# Side-chain replacements in a nanobody modelled against an FeS cluster biogenesis protein

The starting design was a 124-residue nanobody (VHH), modelled on an FeS cluster biogenesis domain-containing protein from Myxococcia. All structures and binding outcomes described here came from calculation rather than experiment.

Target sequence: MDTITVTPGAIDSIKDLRSEYGGDGWGLRYGITGGGCSGYKYILEFEPEPASDDLVFDQGDGLKVFVKQEHMEKLKNSVIDWKDSLMESGFDIANPQAKRPCGCGESVDF

Starting nanobody: QVQLVESGGGLVQPGGSLRLSCAASGFTAAIPVVAWFRQAPGKEREGVSWLSLKTGATTYVDSVKDRFTISRHNANNTVYLQMNMLKPEDTAIYYCAARKPTLEPGYTSKFDYWGQGTQVTVSS

Predicted complex (target, then binder):
């Protein structure tokens, strides 16, 4: 069973970001784009509604995640977390298909 | 646009107290952390105190623990640093800083928004 999971702590942070970069009730795009010489990069963006080629993963608490069907082989079973410490903060994506953990601004290899 | 303006610095005798203010505009719910940094002459800038705007959690560098208190006043977007039992080694320019909210994957310790600084001098 292929899933996309957002941790409870990340949901709160994403909702705060949605107030800044999106709109009430918008979903979170979790995707990849082809990076130039370095391969792929993760995409996190707010969108008002899913596209026809999206799978929709309801996280509860008013947050849905949209993933293009064609991206699922690379993104399936990902866990989207938020590191919320005083010394470091930001998104921490654990993706079983990635060859190495997500780094800040770094490309991802499969 | 996040803007930060520090005030409250000055000259104080050892053992004295000062309260620094960081007046912020443009803060949003997404700003996760505000901090105070300081830079003494000839030294690297160092972190002093951190405050999570999301949780209210605080921490301090060991040299100021139990003497300094970081706090916020939500109604006017002001963050304070109460400095008690000041020592000559606390002499520095003090900066208020805030971490930029971002959707970019990954995490960072970087602070993107900085004030101009306010001078604190502890001298007999």
């Amino acid at each position: 069973m292929d899933t996309i999971t957002v941790t409870p702590g990340a949901i709160d942070s994403i909702k705060d970001l949605r107030s800044e970069y999106g709109g009430d009730g918008w979903g979170l795009r979790y995707g990849i784009t082809g990076g130039g010489c370095s391969g792929y990069k993760y995409i996190l963006e707010f969108e008002p509604e899913p596209a026809s080629d999206d799978l929709v993963f309801d996280q509860g608490d008013g947050l849905k995640v949209f993933v293009k069907q064609e991206h699922m082989e690379k993104l399936k079973n990902s866990v989207i977390d938020w590191k919320d410490s005083l010394m470091e903060s930001g998104f921490d994506i654990a993706n079983p298909q990635a060859k190495r953990p997500c780094g800040c601004g770094e490309s991802v290899d499969f | 646009q996040v803007q930060l303006v520090e005030s409250g610095g000055g000259l104080v005798q050892p053992g004295g107290s000062l309260r620094l203010s960081c007046a912020a505009s443009g803060f949003t719910a997404a700003i996760p952390v505000v901090a105070w940094f300081r830079q003494a002459p000839g030294k690297e800038r160092e972190g002093v105190s951190w405050l999570s705007l999301k949780t209210g959690a605080t921490t301090y560098v060991d040299s100021v623990k139990d003497r300094f208190t970081i706090s916020r006043h939500n109604a006017n977007n002001t963050v304070y640093l109460q400095m008690n039992m000041l020592k000559p080694e606390d002499t520095a320019i003090y900066y208020c800083a805030a971490r930029k909210p971002t959707l970019e994957p990954g995490y960072t310790s970087k602070f993107d928004y900085w004030g101009q600084g306010t001078q604190v001098t502890v001298s007999s």

Residues are numbered sequentially along each chain, without an antibody numbering scheme. The binder's CDR3 lay along the target's strands, with Gly106 and Thr108 forming backbone hydrogen bonds to target Phe91 and Ser89. Binder Leu103 and Pro105 covered a hydrophobic patch nearby. Binder Val33, Trp50, Thr59 and Arg99 gathered around the target loop bearing Leu86 and Met87, while binder Thr28 and Lys54 reached Glu20 and Asp16 on a target helix.

Each variant was made from the best design so far, called the current lead, and compared with it. Replaced residues always belong to the binder.

## Lysine in place of Pro101

Lysine at this CDR3 position was predicted to improve binding. The proline had offered only a backbone hydrogen bond to target Tyr21. The lysine lay against target Ser13, Leu17 and Trp82, hydrogen-bonded to Ser13 and formed a salt bridge with Asp16. Binder Ala29 also came to rest on that aspartate. A long aliphatic stem with a positive tip appeared well suited to a hydrophobic surface with an acidic rim. This variant became the current lead.

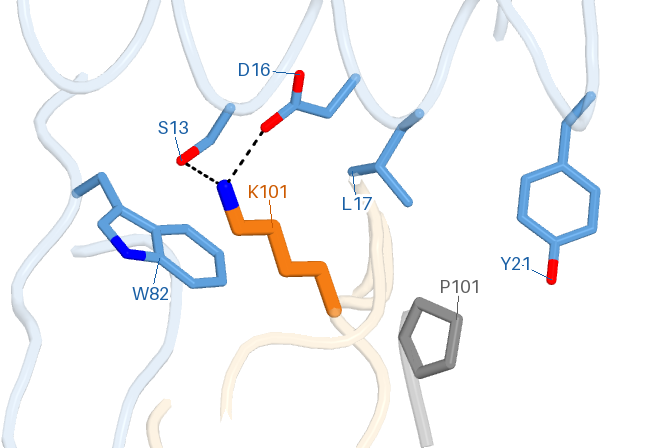
Lysine (orange) in place of Pro101 (gray), with target Ser13, Asp16, Leu17, Tyr21 and Trp82 in blue. These views use one predicted model apiece and draw its polar contacts as dashes; the text goes by what most predictions agree on, which may be fewer bonds.

## Proline in place of Tyr107

With proline at this CDR3 position, the complex was expected to form more readily. The tyrosine had covered target Lys83, Glu88, Gly90 and Asp92, whereas the proline reached only Lys83 and Glu88, so contacts alone did not explain the gain. Proline restricts the backbone and may have steadied the segment between the hydrogen bonds made by binder Gly106 and Thr108. It was carried forward.

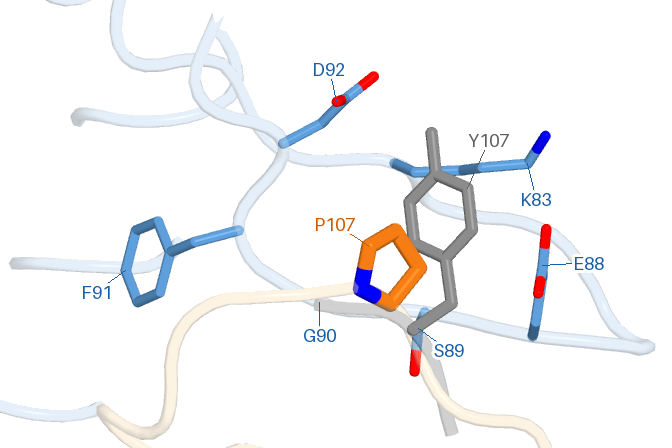
Proline in place of Tyr107, beside target Lys83, Glu88, Gly90 and Asp92.

## Glutamate in place of Lys100

The interface modelled with glutamate at this CDR3 position was less favorable than that of the current lead. Both side chains hydrogen-bonded to target Tyr21, leaving no change in contacts to account for the loss. Lysine was retained.

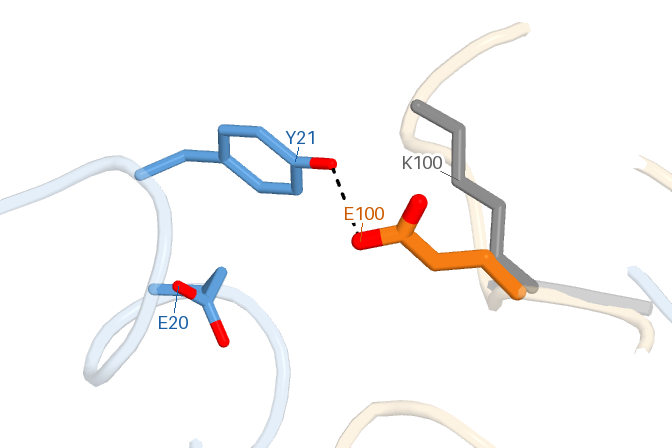
Glutamate in place of Lys100, near target Glu20 and Tyr21.

## Phenylalanine in place of Lys100

The phenylalanine variant was predicted to be a worse binder. The ring could not reproduce the lysine's hydrogen bond to target Tyr21 and only grazed that residue. Binder Lys54 gained a salt bridge with target Asp84, and binder Arg99 gained hydrogen bonds to target Ser89 and the Ser85 backbone, but these evidently did not compensate.

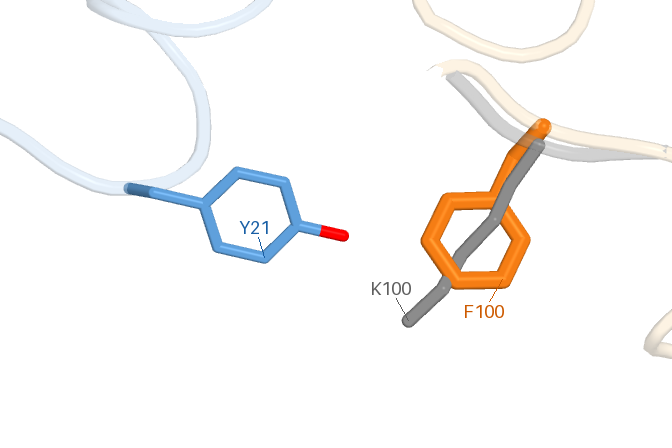
Phenylalanine in place of Lys100, with target Tyr21.

## Methionine in place of Arg99, arginine in place of Pro107 and tryptophan in place of Ser109

These three CDR3 replacements were computed to give far looser binding. No reliable bound arrangement emerged, so the new side chains could not be placed. In the current lead, Arg99 had hydrogen-bonded to the backbone of target Leu86 and Met87, Pro107 had rested on target Lys83 and Glu88, and Ser109 had skirted the same loop. Methionine cannot donate arginine's side-chain bonds, although this variant did not isolate a cause.

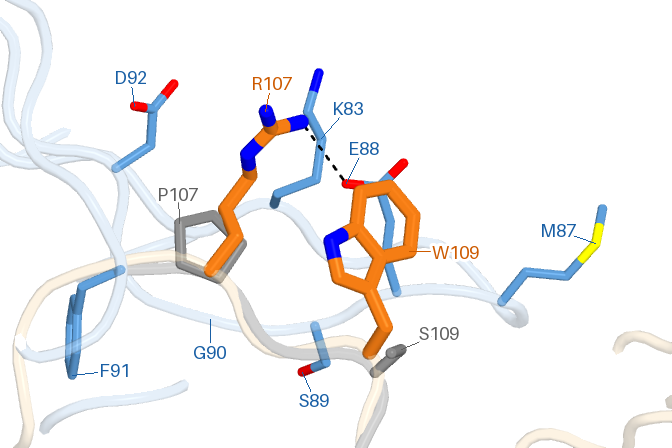
Arginine in place of Pro107 and tryptophan in place of Ser109, with target Lys83, Met87, Glu88 and Ser89.

## Isoleucine in place of Val33, alanine in place of Leu51 and arginine in place of Pro107

This combination probably lowered affinity, according to the prediction. Isoleucine in CDR1 kept the valine's contact with target Leu86, and position 51 in CDR2 remained peripheral. The arginine extended the proline's footprint to target Ser89 and Gly90. Broader contact therefore brought no net benefit, perhaps because the proline's rigidity was lost or the smaller alanine supported CDR2 less well.

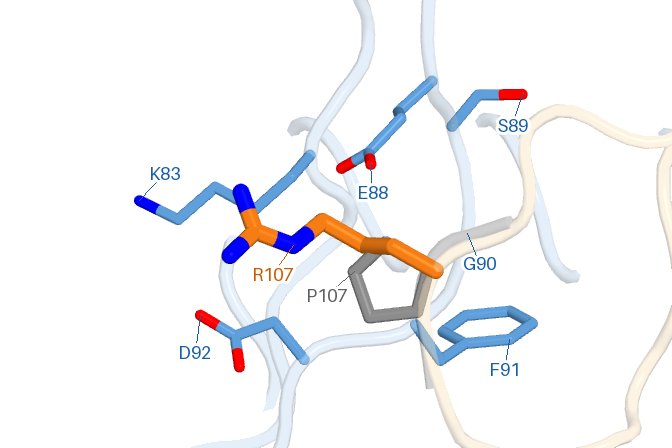
Arginine in place of Pro107, over target Lys83, Glu88, Ser89 and Gly90.

## Serine in place of Pro32, glutamate in place of Lys100 and serine in place of Thr102

Together, these replacements improved predicted binding. Position 32 in CDR1 made no lasting target contact with either side chain, and position 102 in CDR3 stayed at the edge of target Leu17, Trp82 and Phe91. Glu100 kept the hydrogen bond to target Tyr21 and now also packed against it. Binder Ala29 gained a backbone hydrogen bond to target Glu20 as binder Thr28 lost its own bond to that residue. Binder Arg99 bonded to target Ser89, and binder Leu103 reached target Glu45.

Because glutamate alone had been unfavorable, the gain presumably depended on one or both serines, which may have let the loops settle differently. All three replacements entered the current lead.

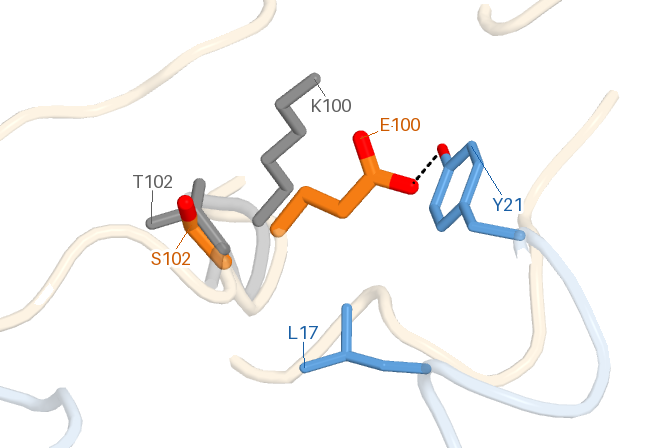
Serine in place of Thr102 and glutamate in place of Lys100, with target Leu17 and Tyr21.

## Leucine in place of Arg99

With leucine here, the complex was expected to form much less readily. The arginine had hydrogen-bonded to target Ser89 and to the backbone of Leu86 and Met87, whereas the leucine merely lay against Ser89. Binder Glu100 and Leu103 also lost packing on target Tyr21 and Glu45, respectively. The target loop seemed to need hydrogen-bond donors at this spot.

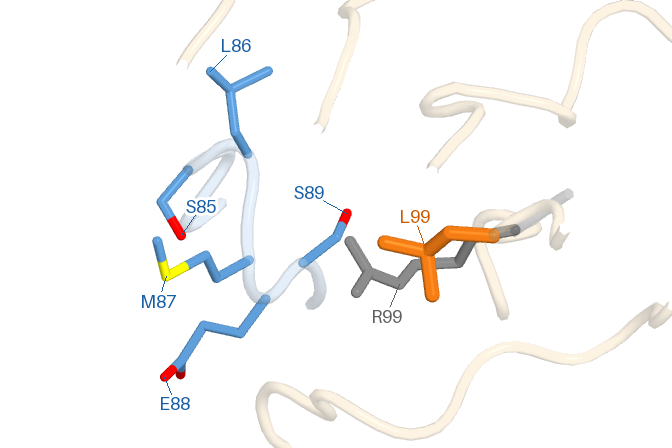
Leucine in place of Arg99, beside the target segment from Ser85 to Ser89.

## Leucine in place of Thr108

The modelled interface was far poorer with leucine at this CDR3 position, and no dependable pose was found. The threonine had paired with target Ser89 through its backbone. Leucine could in principle do likewise, so the loss suggested a role for threonine's side chain, whose β-branching favors an extended backbone.

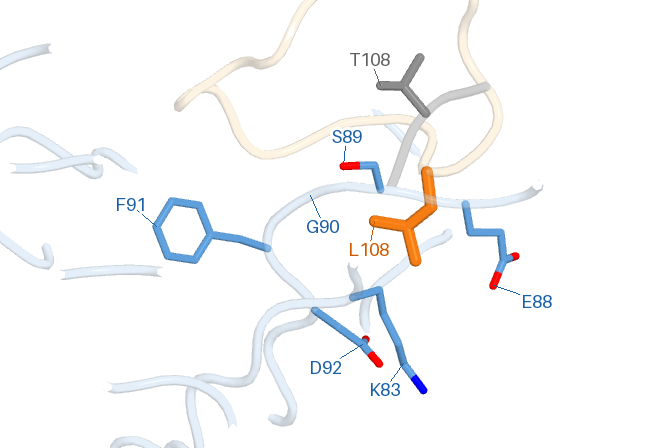
Leucine in place of Thr108, near target Glu88, Ser89 and Gly90.

## Serine in place of Thr58, serine in place of Thr59 and valine in place of Leu103

This variant was predicted to be a much worse binder and had no convincing bound position. In CDR2, Thr59 had rested on target Leu86, with Thr58 at its margin. In CDR3, Leu103 had contacted target Leu17, Leu44, Glu45, Phe46 and Phe91. The shorter valine may have underfilled that largely hydrophobic site, but its effect could not be separated from that of the serines.

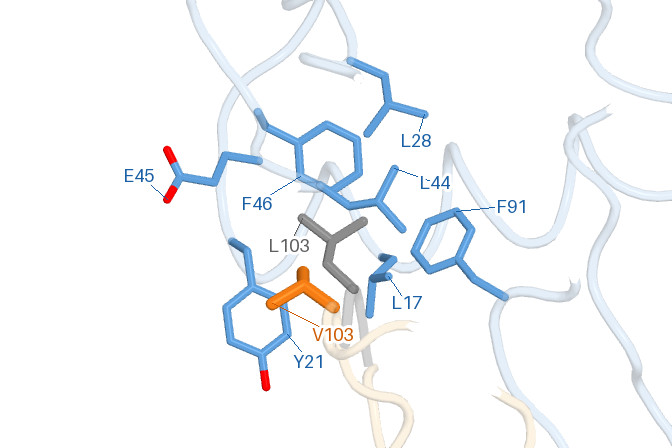
Valine in place of Leu103, among target Leu17, Leu44, Glu45, Phe46 and Phe91.

## Glycine in place of Pro105

Glycine at this CDR3 position was computed to loosen binding greatly, leaving the pose uncertain. The proline ring had packed against target Tyr42, Leu44 and Ile93. Glycine removed both that nonpolar surface and a constraint on the loop, and either could have mattered.

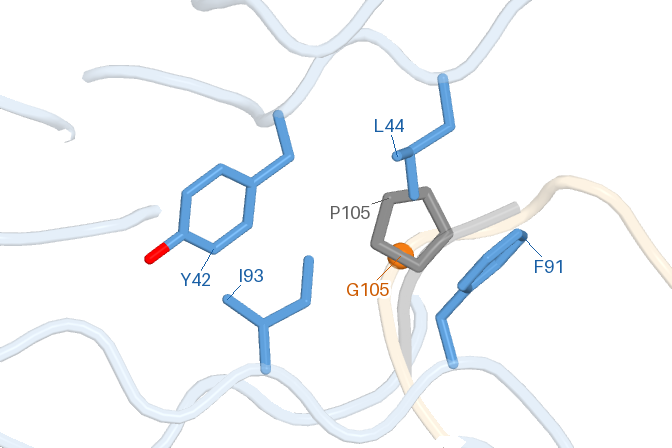
Glycine in place of Pro105, with target Tyr42, Leu44, Phe91 and Ile93.

## Isoleucine in place of Thr28

The prediction for isoleucine at this CDR1 position was a large loss of affinity. The threonine had lain against target Glu20, while the isoleucine found no stable partner. The hydrogen bonds from binder Ala29 to target Glu20 and from binder Lys101 to target Ser13 disappeared, as did the packing of binder Glu100 on target Tyr21. A larger, nonpolar group beside the charged helix may have unsettled this whole edge.

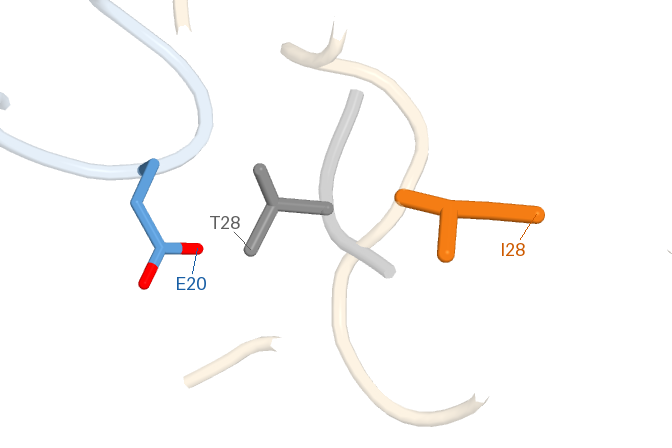
Isoleucine in place of Thr28, with target Glu20.

## Methionine in place of Arg99

Methionine, now tested alone, was strongly detrimental to predicted binding. Like leucine, it touched target Ser89 but made none of the arginine's hydrogen bonds. Binder Leu103 gained contact with target Tyr21, while binder Thr28, Glu100 and Lys101 each lost an interaction with the helix. A long, flexible side chain was apparently insufficient without the guanidinium group.

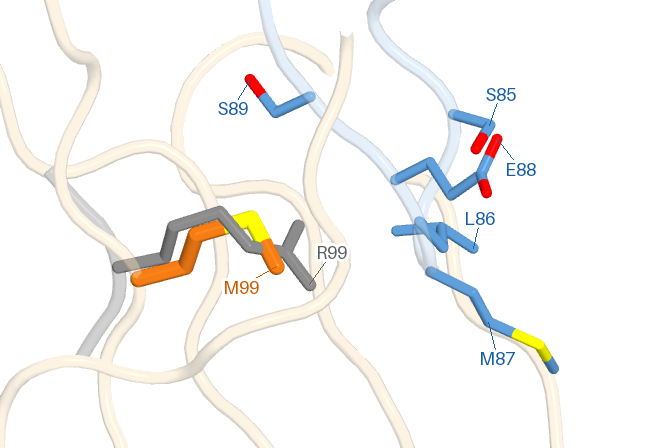
Methionine in place of Arg99, beside target Leu86, Met87 and Ser89.

## Phenylalanine in place of Trp50, histidine in place of Lys54 and serine in place of Gly106

Upon these replacements, the complex was expected to form less readily. In CDR2, phenylalanine kept the tryptophan's contacts with target Leu86 and Met87, and histidine brushed target Asp16, which Lys54 no longer held. In CDR3, serine preserved the backbone bond to target Phe91 and added a hydrogen bond to the target's Glu106. Binder Pro107 gained contact with target Phe91, while binder Glu100 lost its packing on target Tyr21. These mixed changes offered no clear explanation.

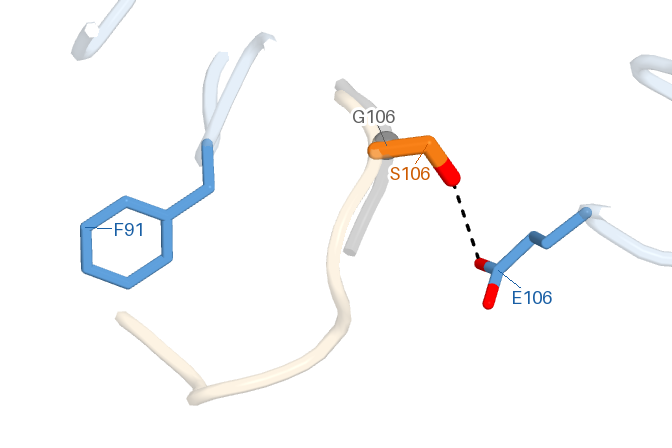
Serine in place of binder Gly106, with target Phe91 and Glu106.

## Arginine in place of Lys101, lysine in place of Ser102 and glutamate in place of Ser109

The interface computed for these CDR3 replacements was less favorable than the current lead's. Arginine kept the salt bridge to target Asp16 and the packing on Leu17 and Trp82, but lost the hydrogen bond to Ser13. Position 102 remained marginal, and binder Glu100 no longer packed on target Tyr21. Glu109 brought a negative charge close to target Glu88. Both that repulsion and the lost bond were plausible contributors.

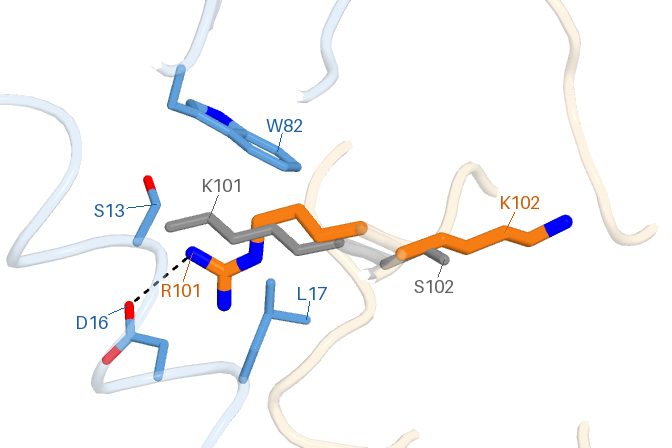
Arginine in place of Lys101 and lysine in place of Ser102, with target Ser13, Asp16, Leu17 and Trp82.

## Glycine in place of Thr108

The glycine variant was predicted to bind far more weakly. The backbone bond to target Ser89 survived, but binder Ala29, Val33 and Leu103 lost interactions with target Glu20, Leu86 and Glu45, respectively. Taken with the leucine result, this suggested that threonine helped shape CDR3 in a way that neither a larger side chain nor the absence of one could match.

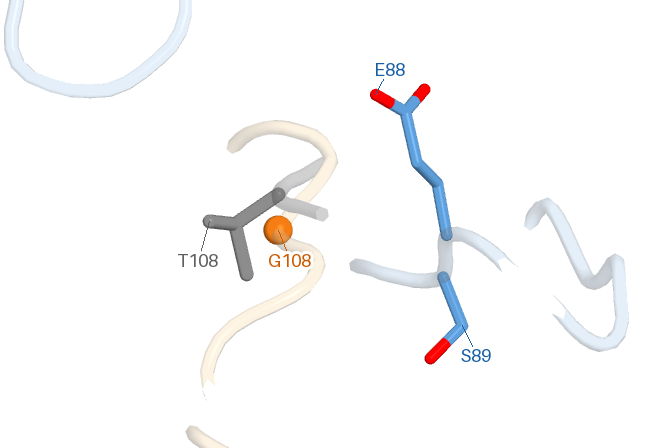
Glycine in place of Thr108, beside target Glu88 and Ser89.

## Methionine in place of Ala30, valine in place of Ser52 and tryptophan in place of Ser102

These replacements were computed to loosen binding considerably. Methionine in CDR1 packed on target Asp16, Leu17, Glu20 and Tyr21, where alanine had made only glancing contact. Valine in CDR2 and tryptophan in CDR3 hardly engaged the target. Binder Leu103 reached target Leu28, but binder Thr28 and Ala29 lost interactions with target Glu20, and binder Val33 left target Leu86. The added bulk may have displaced CDR1, though no single replacement could be held responsible.

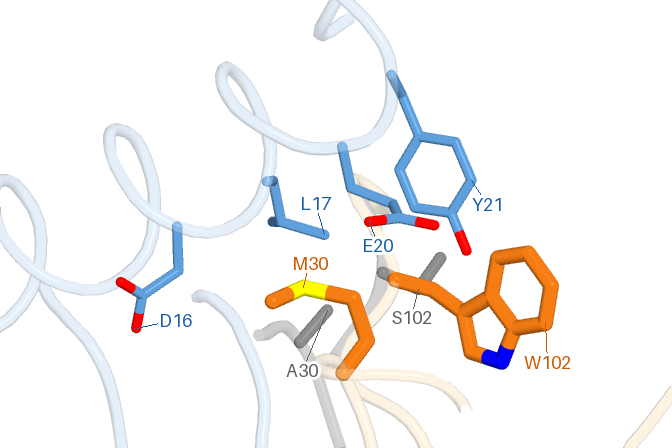
Methionine in place of Ala30 and tryptophan in place of Ser102, with target Asp16, Leu17, Glu20 and Tyr21.

## The final design

The best design overall carried Ser32, Glu100, Lys101, Ser102 and Pro107. It was predicted to bind far better than the starting nanobody, and its interface was modelled with confidence.

Final nanobody: QVQLVESGGGLVQPGGSLRLSCAASGFTAAISVVAWFRQAPGKEREGVSWLSLKTGATTYVDSVKDRFTISRHNANNTVYLQMNMLKPEDTAIYYCAAREKSLEPGPTSKFDYWGQGTQVTVSS

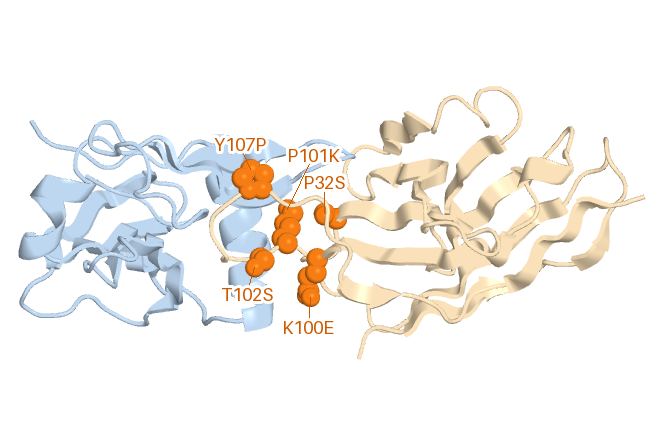
The final complex, with the target in pale blue, the binder in pale orange and the side chains that differ from the start as orange spheres.

## What the predictions favored at this target

CDR3 carried most of the interface. The predictions favored an arginine at binder position 99, donating hydrogen bonds to the target's Leu86–Ser89 segment, and a lysine at 101, reaching across target Leu17 and Trp82 to Ser13 and Asp16. Binder Leu103 and Pro105 supplied nonpolar cover for the patch around target Leu44. Binder Gly106 and Thr108 paired with the target strand, with proline preferred between them and threonine preferred over leucine or glycine at 108.

Binder Val33, Trp50 and Thr59 enclosed target Leu86 in every lead, and the small, polar Thr28 suited target Glu20. Binder position 100 appeared to need a hydrogen-bonding side chain for target Tyr21, with glutamate favored only alongside the serines at 32 and 102.

The predictions argued against nonpolar replacements at binder positions 28, 99 and 100, and against glycine at 105 or 108. Less certainly, because they were tested only in combination, a shorter side chain at 103, extra bulk at 30 or 102, and a negative charge near target Glu88 also appeared best avoided.